The target is Homing endonuclease LAGLIDADG domain-containing protein.

Target sequence: MAYVAGYLDGEGCFVYINSPTIQVASVFPYTLKLFAESFGGKVKKRRPNDGIRKVYYDWRTFGDTSIDIINLTLPYLHEKKQQAELMLLMRKAKKGPERDGMGAQLVAMKKIEYD
Starting binder sequence: MSERRLIMLRAAMALEQMLREAEREGEDRGELREEIREIFEARAEENPEFAEEFRRFEREVLRDLFS

Folding the sequences together gives this model.
Amino acid sequence: MAYVAGYLDGEGCFVYINSPTIQVASVFPYTLKLFAESFGGKVKKRRPNDGIRKVYYDWRTFGDTSIDIINLTLPYLHEKKQQAELMLLMRKAKKGPERDGMGAQLVAMKKIEYD
Amino acid sequence: MSERRLIMLRAAMALEQMLREAEREGEDRGELREEIREIFEARAEENPEFAEEFRRFEREVLRDLFS
């Protein structure tokens, strides 16, 4: 699990709009296919319509699958550990102002800059 | 996660890191093909019980990149 957590720390995106979501994009499919086989979710090939970006692959998980991955990797996460912890809190929170506030925190964490 | 899946996952990560580096350096296709074979041969030697799976994985990668 440490290798998966290290990959998620570098390449992963934790999103919570309607349900907890993990996203990983790569120009190569091989790691992502193994994630899908091991944990679930789907790998889709993406063809950007801008004529500039390369074809890439996108692994996404939703709902309880995302929570399971977070729980398995949480002890090994570093850079995104707080985001993952917030995802777990959001899953337990009732829909309403408290959860909306957590969602805003999650978005803010993604926008933190290094100087 | 099973030991087999972890071993295959490590190999996929090493391969993809090497492929990214090869693209940045403009490595020629003959050298790239040989590096791919070397990665999979080393992994098969290190993990003989999964050697057939590594050979299958190598064939998939070579087919994707050179066919």

Everything reported here about structure or binding is computed, not measured: a model generates each interface, and scoring that interface gives the predicted effect on binding.

The first candidate carries the substitution M13T, on the binder's first helix. In the starting design, which is the first incumbent, M13 lies against target residues Y3, Y7, T31 and F35. When M13T is introduced, predicted binding to the target holds steady, so the incumbent stays. T13 keeps its contacts with Y3, Y7 and T31 and gains a hydrogen bond to Y3, while R10 of the binder gives up its own hydrogen bond to that tyrosine. The new polar contact probably offsets the smaller side chain's loss of contact with F35.

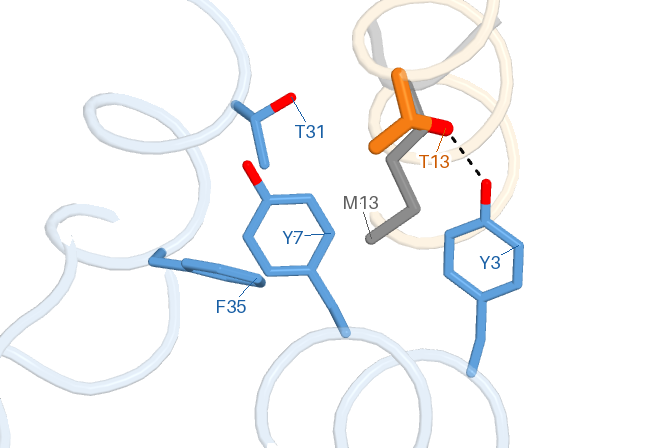
Close-up of M13T, with the old side chain in gray, the new one in orange and target residues Y3, Y7, T31 and F35 in blue. Throughout, dashed lines are the polar contacts of just the one model drawn; the discussion ignores those that don't recur across predictions.

The next candidate is A12E, one position earlier on the same helix. A12 is a small side chain resting on target Y30. Against the incumbent, A12E likely loses on binding, and by a large margin, so it is dropped. The model does not settle on a reliable placement for E12, so there are no new contacts to read. A plausible reason is that a long, charged side chain replaces a small nonpolar one beside an aromatic ring.

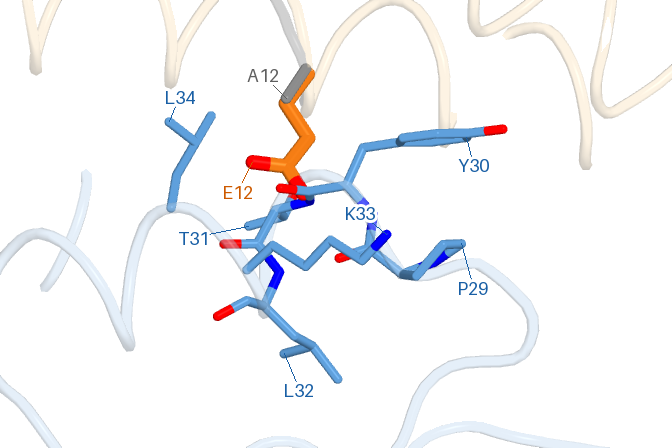
Close-up of A12E, the variant laid onto the earlier design's pose, with target residues including Y30, T31 and L34.

L19V follows, further along helix 1. In the incumbent, L19 makes a hydrophobic contact with target F28. What is modeled in this case is a shorter, branched side chain, and it appears to impair binding to the target severely. The incumbent is kept. No trustworthy interface comes out for V19. The smaller side chain may simply fill less of the space next to F28, though without reliable contacts this remains a guess.

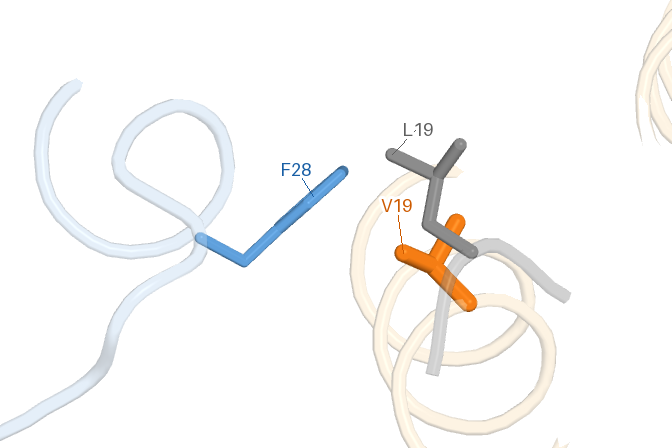
Close-up of L19V beside target residue F28.

The candidate after that is L9K. L9, on helix 1, sits against target residues T31, L34 and F35, a largely hydrophobic patch. When L9K is introduced into the incumbent, predicted binding declines steeply, and the substitution is not carried forward. The contacts of K9 cannot be modeled with confidence. The likely problem is a positive charge placed where the target offers mostly greasy side chains.

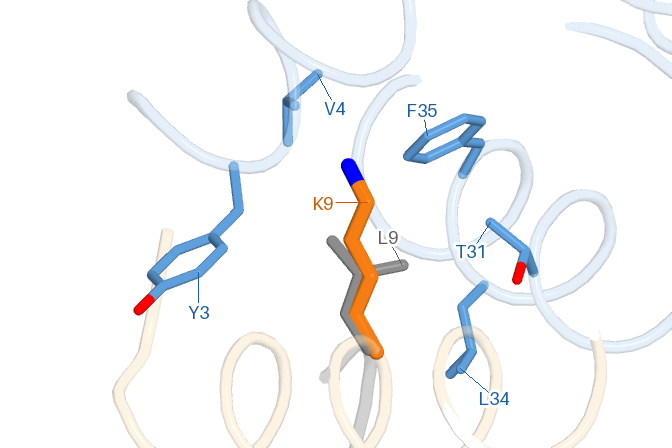
Close-up of L9K, the variant laid onto the earlier design's pose, with target residues including T31, L34 and F35.

R5S comes next, near the start of helix 1. R5 is busy in the incumbent: it forms a salt bridge with target E37, hydrogen-bonds to that residue's backbone, and also touches S38. Against the incumbent, R5S likely wins on binding, by a plain margin, and becomes the new incumbent. S5 itself has only slight contact with S38. Elsewhere, binder R4 now forms a salt bridge with E37, and A12 reaches T31 as well as Y30. The neighboring arginine may thus make up for the lost charge pairing, although the contacts do not fully explain a gain.

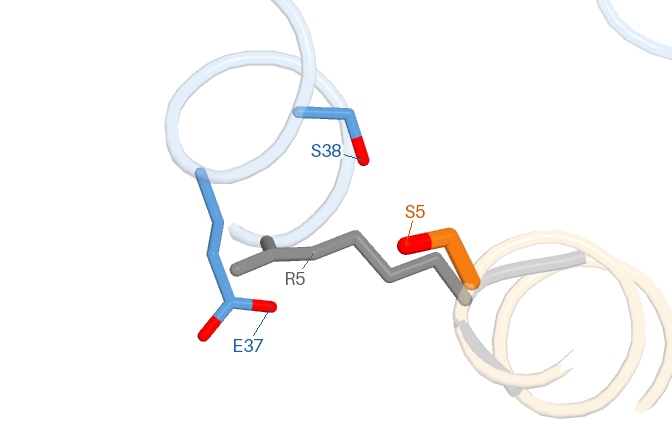
Close-up of R5S with target residues E37 and S38.

With S5 in place, the next candidate is E16D, midway along helix 1. E16 is an anchor in the incumbent: its side chain hydrogen-bonds to T31 and to the backbone of Y30 and T31, and it also lies against F28 and Y30. What is modeled in this case is the same charge on a shorter side chain, and it appears to impair binding to the target badly. The incumbent stands. D16 keeps hydrogen bonds to T31 and its backbone but loses its contacts with F28 and Y30. The backbones of A12 and M13 now hydrogen-bond to T31, L19 touches Y30, and E60 no longer does. The shorter reach is the likely cause.

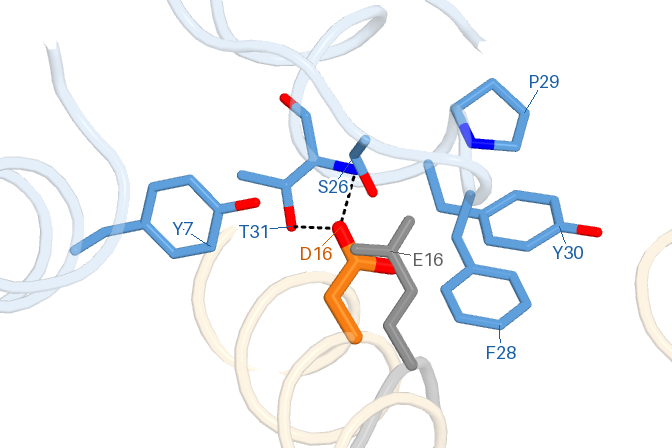
Close-up of E16D with target residues including F28, Y30 and T31.

V61A moves to the third helix, where V61 makes a hydrophobic contact with target Y30. When V61A is introduced into the incumbent, predicted binding falls by a large amount, and V61 is retained. The model gives no dependable picture of A61 at the interface. Less nonpolar surface against the tyrosine ring is one reasonable explanation.

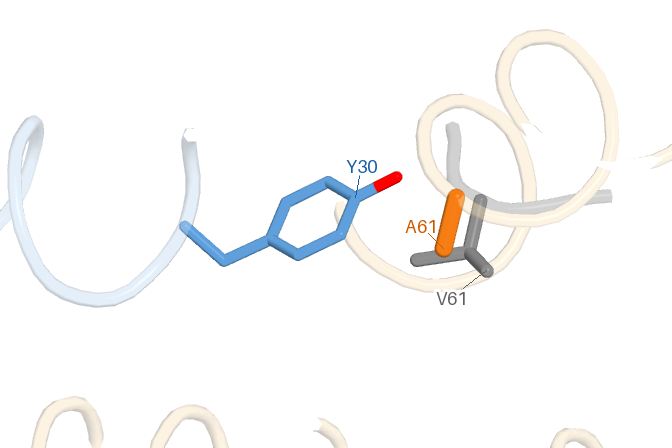
Close-up of V61A beside target residue Y30.

The next candidate, E16N, returns to the anchor on helix 1. E16 still holds its hydrogen bonds to T31 and to the backbone of Y30 and T31, along with its contacts on F28 and Y30. Against the incumbent, E16N likely loses on binding, again heavily, and is set aside. N16 has no reliably modeled contacts. Asparagine is both shorter than glutamate and uncharged, so this candidate cannot say which change matters more.

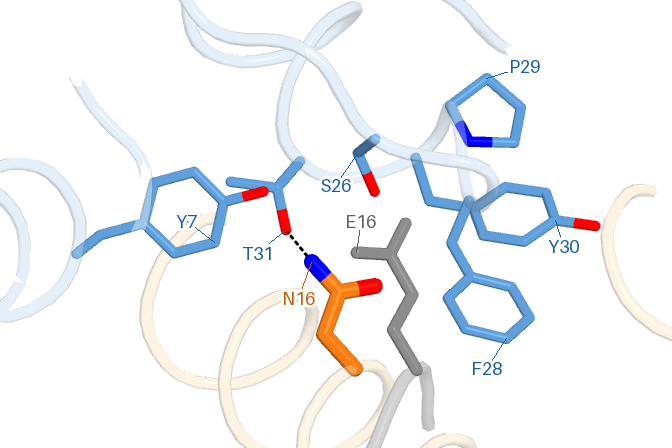
Close-up of E16N with target residues including F28, Y30 and T31.

V61M tests a longer side chain on helix 3, where V61 touches target Y30. What is modeled in this case is a larger but still hydrophobic residue, and it appears to impair binding to the target by a wide margin. V61 stays in the incumbent. M61 gets no confident placement. Since hydrophobicity is preserved, size or shape is the likelier difficulty, but the contacts do not show how.

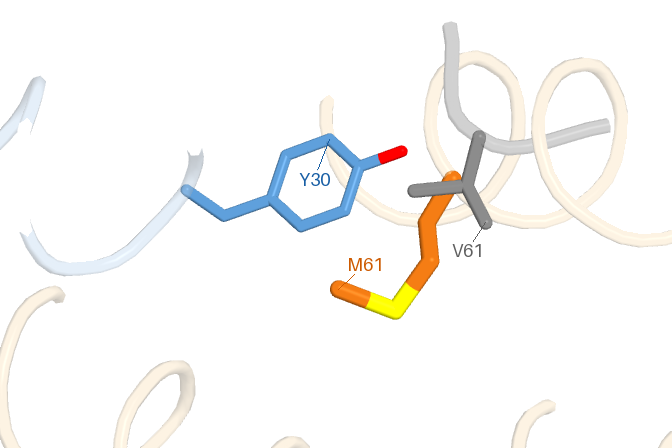
Close-up of V61M beside target residue Y30.

L19I then swaps one hydrophobic residue for another of equal size at the helix 1 position facing target F28. When L19I is introduced into the incumbent, predicted binding declines sharply, and L19 is kept. No dependable contacts are modeled for I19. Leucine and isoleucine differ in where they branch, so the shape of the side chain probably matters here as well as its bulk.

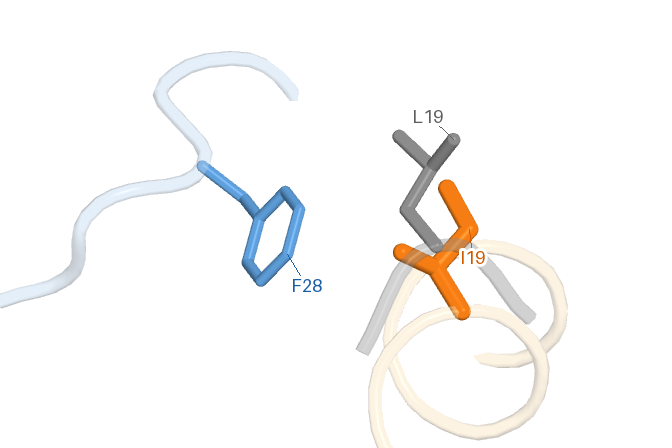
Close-up of L19I beside target residue F28.

R10K is a change between two positively charged residues on helix 1. R10 hydrogen-bonds to target Y3 and also lies against it. Against the incumbent, R10K likely ties on binding, so R10 remains. K10 still lies against Y3 but lacks the hydrogen bond, and A12 loses its contact with T31. The surviving contact with the tyrosine may be what matters most at this position.

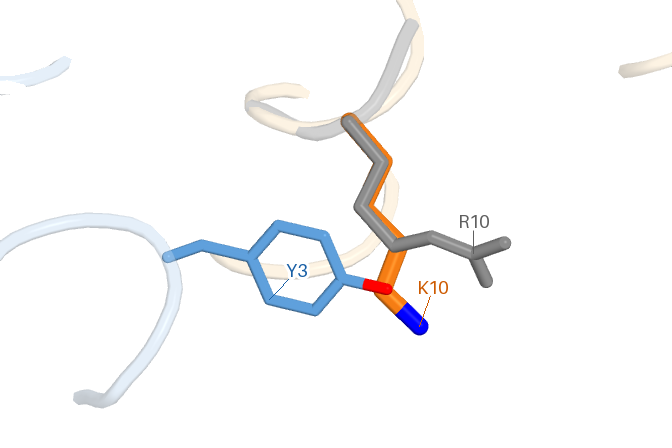
Close-up of R10K beside target residue Y3.

L19M brings an unbranched, flexible side chain to the position where L19 meets target F28. What is modeled in this case is a hydrophobic residue of similar size, and it appears to impair binding to the target, plainly though less drastically than valine or isoleucine at the same site. The incumbent is unchanged. M19 still touches F28, and binder L6 gains a contact with Y3, so the listed contacts do not account for the loss.

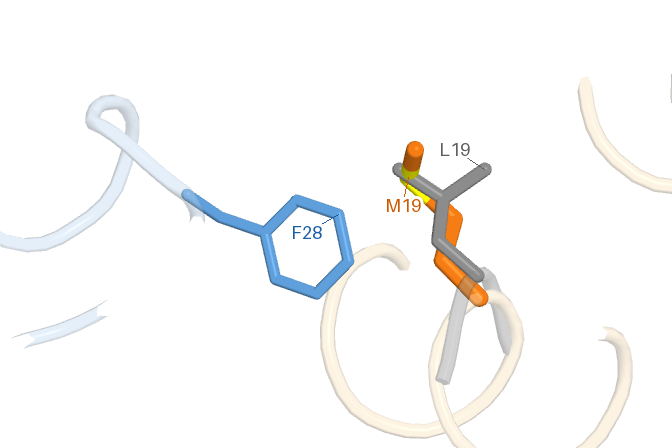
Close-up of L19M beside target residue F28.

L9I revisits the helix 1 position that rests on target L34 and F35 in the incumbent. When L9I is introduced, predicted binding improves by a plain margin, and this candidate becomes the new incumbent, carrying both S5 and I9. I9 touches the same L34 and F35. Nearby, S5 gains a hydrogen bond to S38, while R4 loses its salt bridge with E37. The hydrophobic match is preserved, and the new hydrogen bond may contribute to the gain.

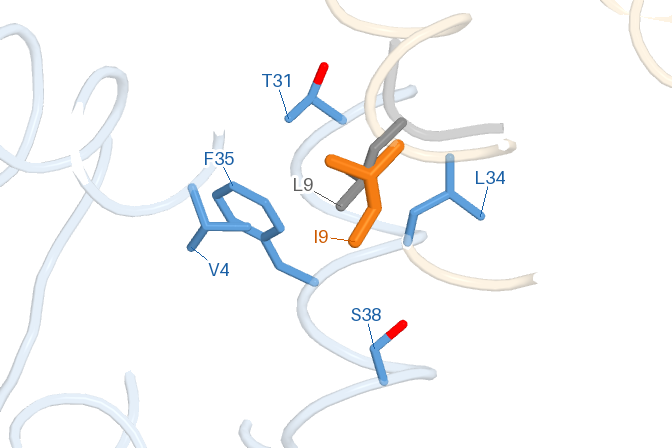
Close-up of L9I with target residues including L34, F35 and S38.

With I9 now present, E16D is modeled again. E16 currently touches F28, Y30 and T31 of the target, and hydrogen-bonds to T31 and to the backbone of Y30 and T31. Against the incumbent, E16D likely loses on binding, once more by a large margin, so E16 stays. D16 keeps only the hydrogen bond to T31. The A12 backbone hydrogen-bonds to T31, and binder R20 turns to target Y7 and E11, but E60 loses Y30. The shorter acid again seems unable to cover the same ground.

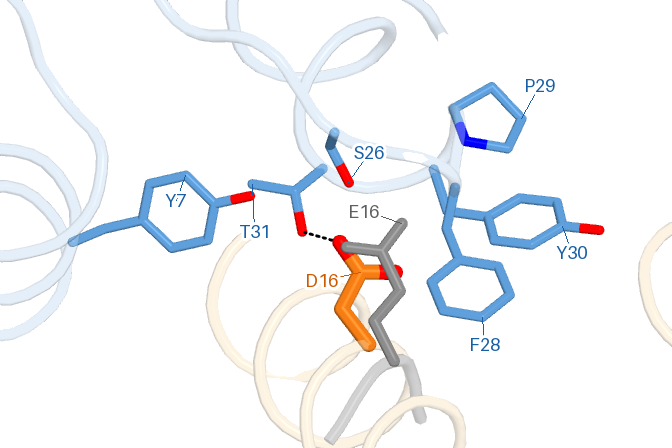
Close-up of E16D, modeled with I9 present, with target residues including F28, Y30 and T31.

V61A is also modeled again in the I9 background, where V61 still rests on target Y30. What is modeled in this case is a smaller side chain on helix 3, and it appears to impair binding to the target severely. The incumbent holds. This time the contacts are readable: A61 has only marginal contact with Y30, E60 no longer touches that ring, and D64 loses its hydrogen bond to it. The reduced bulk probably weakens helix 3's hold on the tyrosine.

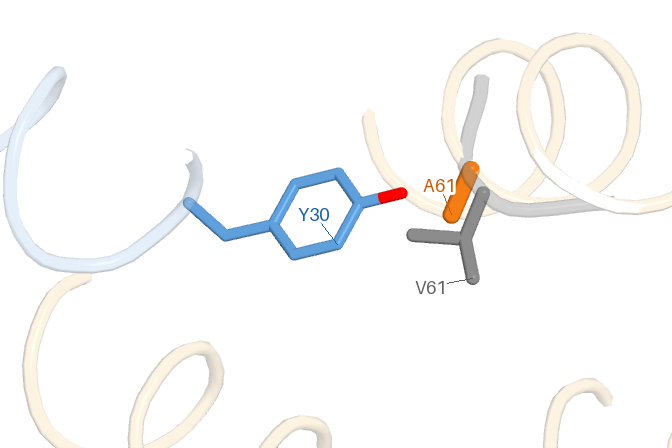
Close-up of V61A, modeled with I9 present, beside target residue Y30.

E60R reverses a charge next door on helix 3. E60 lies against target Y30 in the incumbent. When E60R is introduced, predicted binding holds steady, and E60 is kept. R60 sits near K33, a residue of like charge, which should be unfavorable, while binder R4 regains a salt bridge with E37. These two effects may roughly cancel.

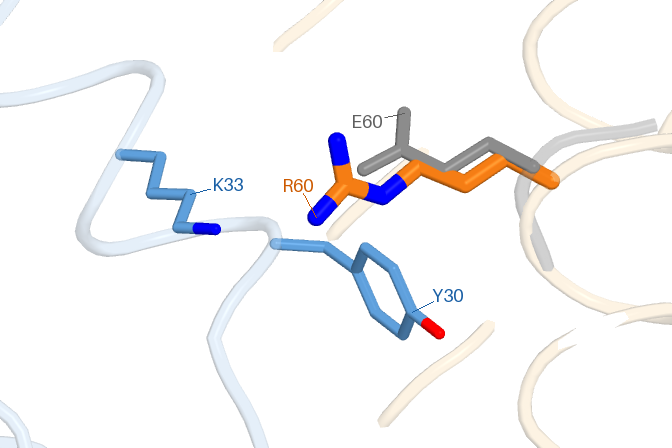
Close-up of E60R with target residues Y30 and K33.

A12L enlarges the small helix 1 residue that touches target Y30 and T31. Against the incumbent, A12L likely loses on binding, by a large margin, and A12 remains. L12 has no reliably modeled contacts. Because leucine is nonpolar, charge cannot be the reason here; lack of room for a larger side chain fits both this result and that of A12E.

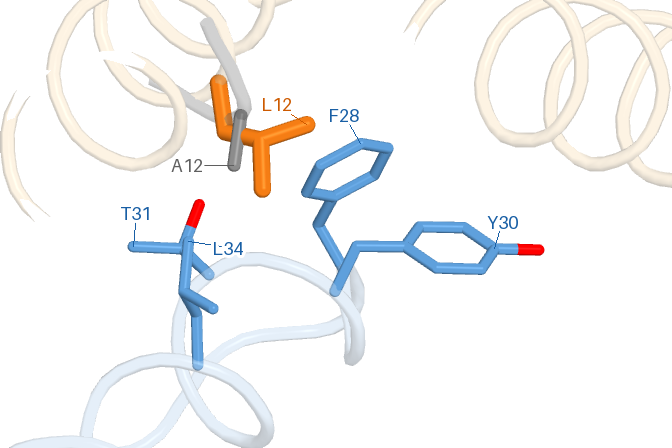
Close-up of A12L with target residues including Y30 and T31.

R20L removes a charge from helix 1. R20 hydrogen-bonds to target S26 and lies against F28. What is modeled in this case is a hydrophobic replacement, and it appears to leave binding to the target unaffected, so R20 stays. L20 keeps the contact with F28 but not the hydrogen bond to S26. Hydrophobic contact with the phenylalanine may compensate for the lost polar one.

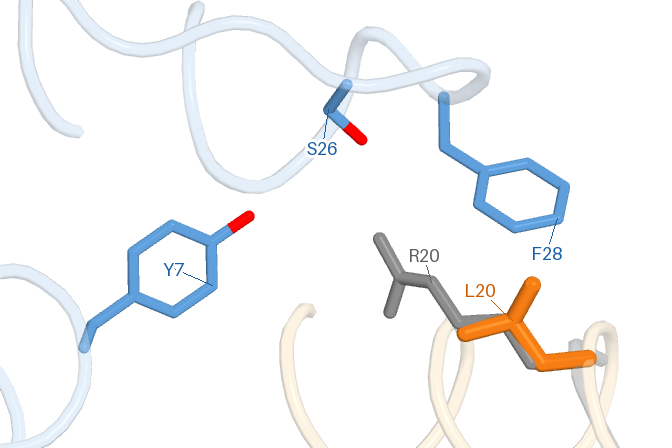
Close-up of R20L with target residues including S26 and F28.

The overall best is therefore the incumbent with R5S and L9I, predicted to bind far better than the starting design.

Final binder sequence: MSERSLIMIRAAMALEQMLREAEREGEDRGELREEIREIFEARAEENPEFAEEFRRFEREVLRDLFS

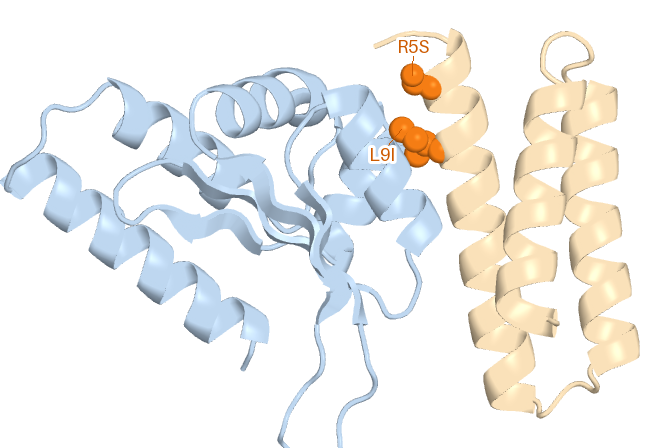
The whole final complex, with the target in pale blue, the binder in pale orange and the side chains that differ from the start as orange spheres.

For this target, the predictions favor a first helix that covers F28, Y30, T31, L34 and F35, with a third helix closing over Y30. Position 16 wants glutamate: both shorter replacements, aspartate and asparagine, lose heavily. Position 12 wants a small residue such as alanine, and bulk is best avoided there, charged or not. Position 19 favors leucine over valine, isoleucine and methionine, and position 61 favors valine over both alanine and methionine, so hydrophobicity alone is not enough at either. Position 9 needs a hydrophobic side chain, with isoleucine preferred to leucine and lysine to be avoided. At position 5, serine is preferred to arginine, though the contacts only partly suggest why. Positions 10, 13, 20 and 60 tolerate the single changes tried, which makes them more forgiving places to vary. The modeled contacts of E23 with K54, and of F57 and D64 with Y30, look useful but remain untested by substitution.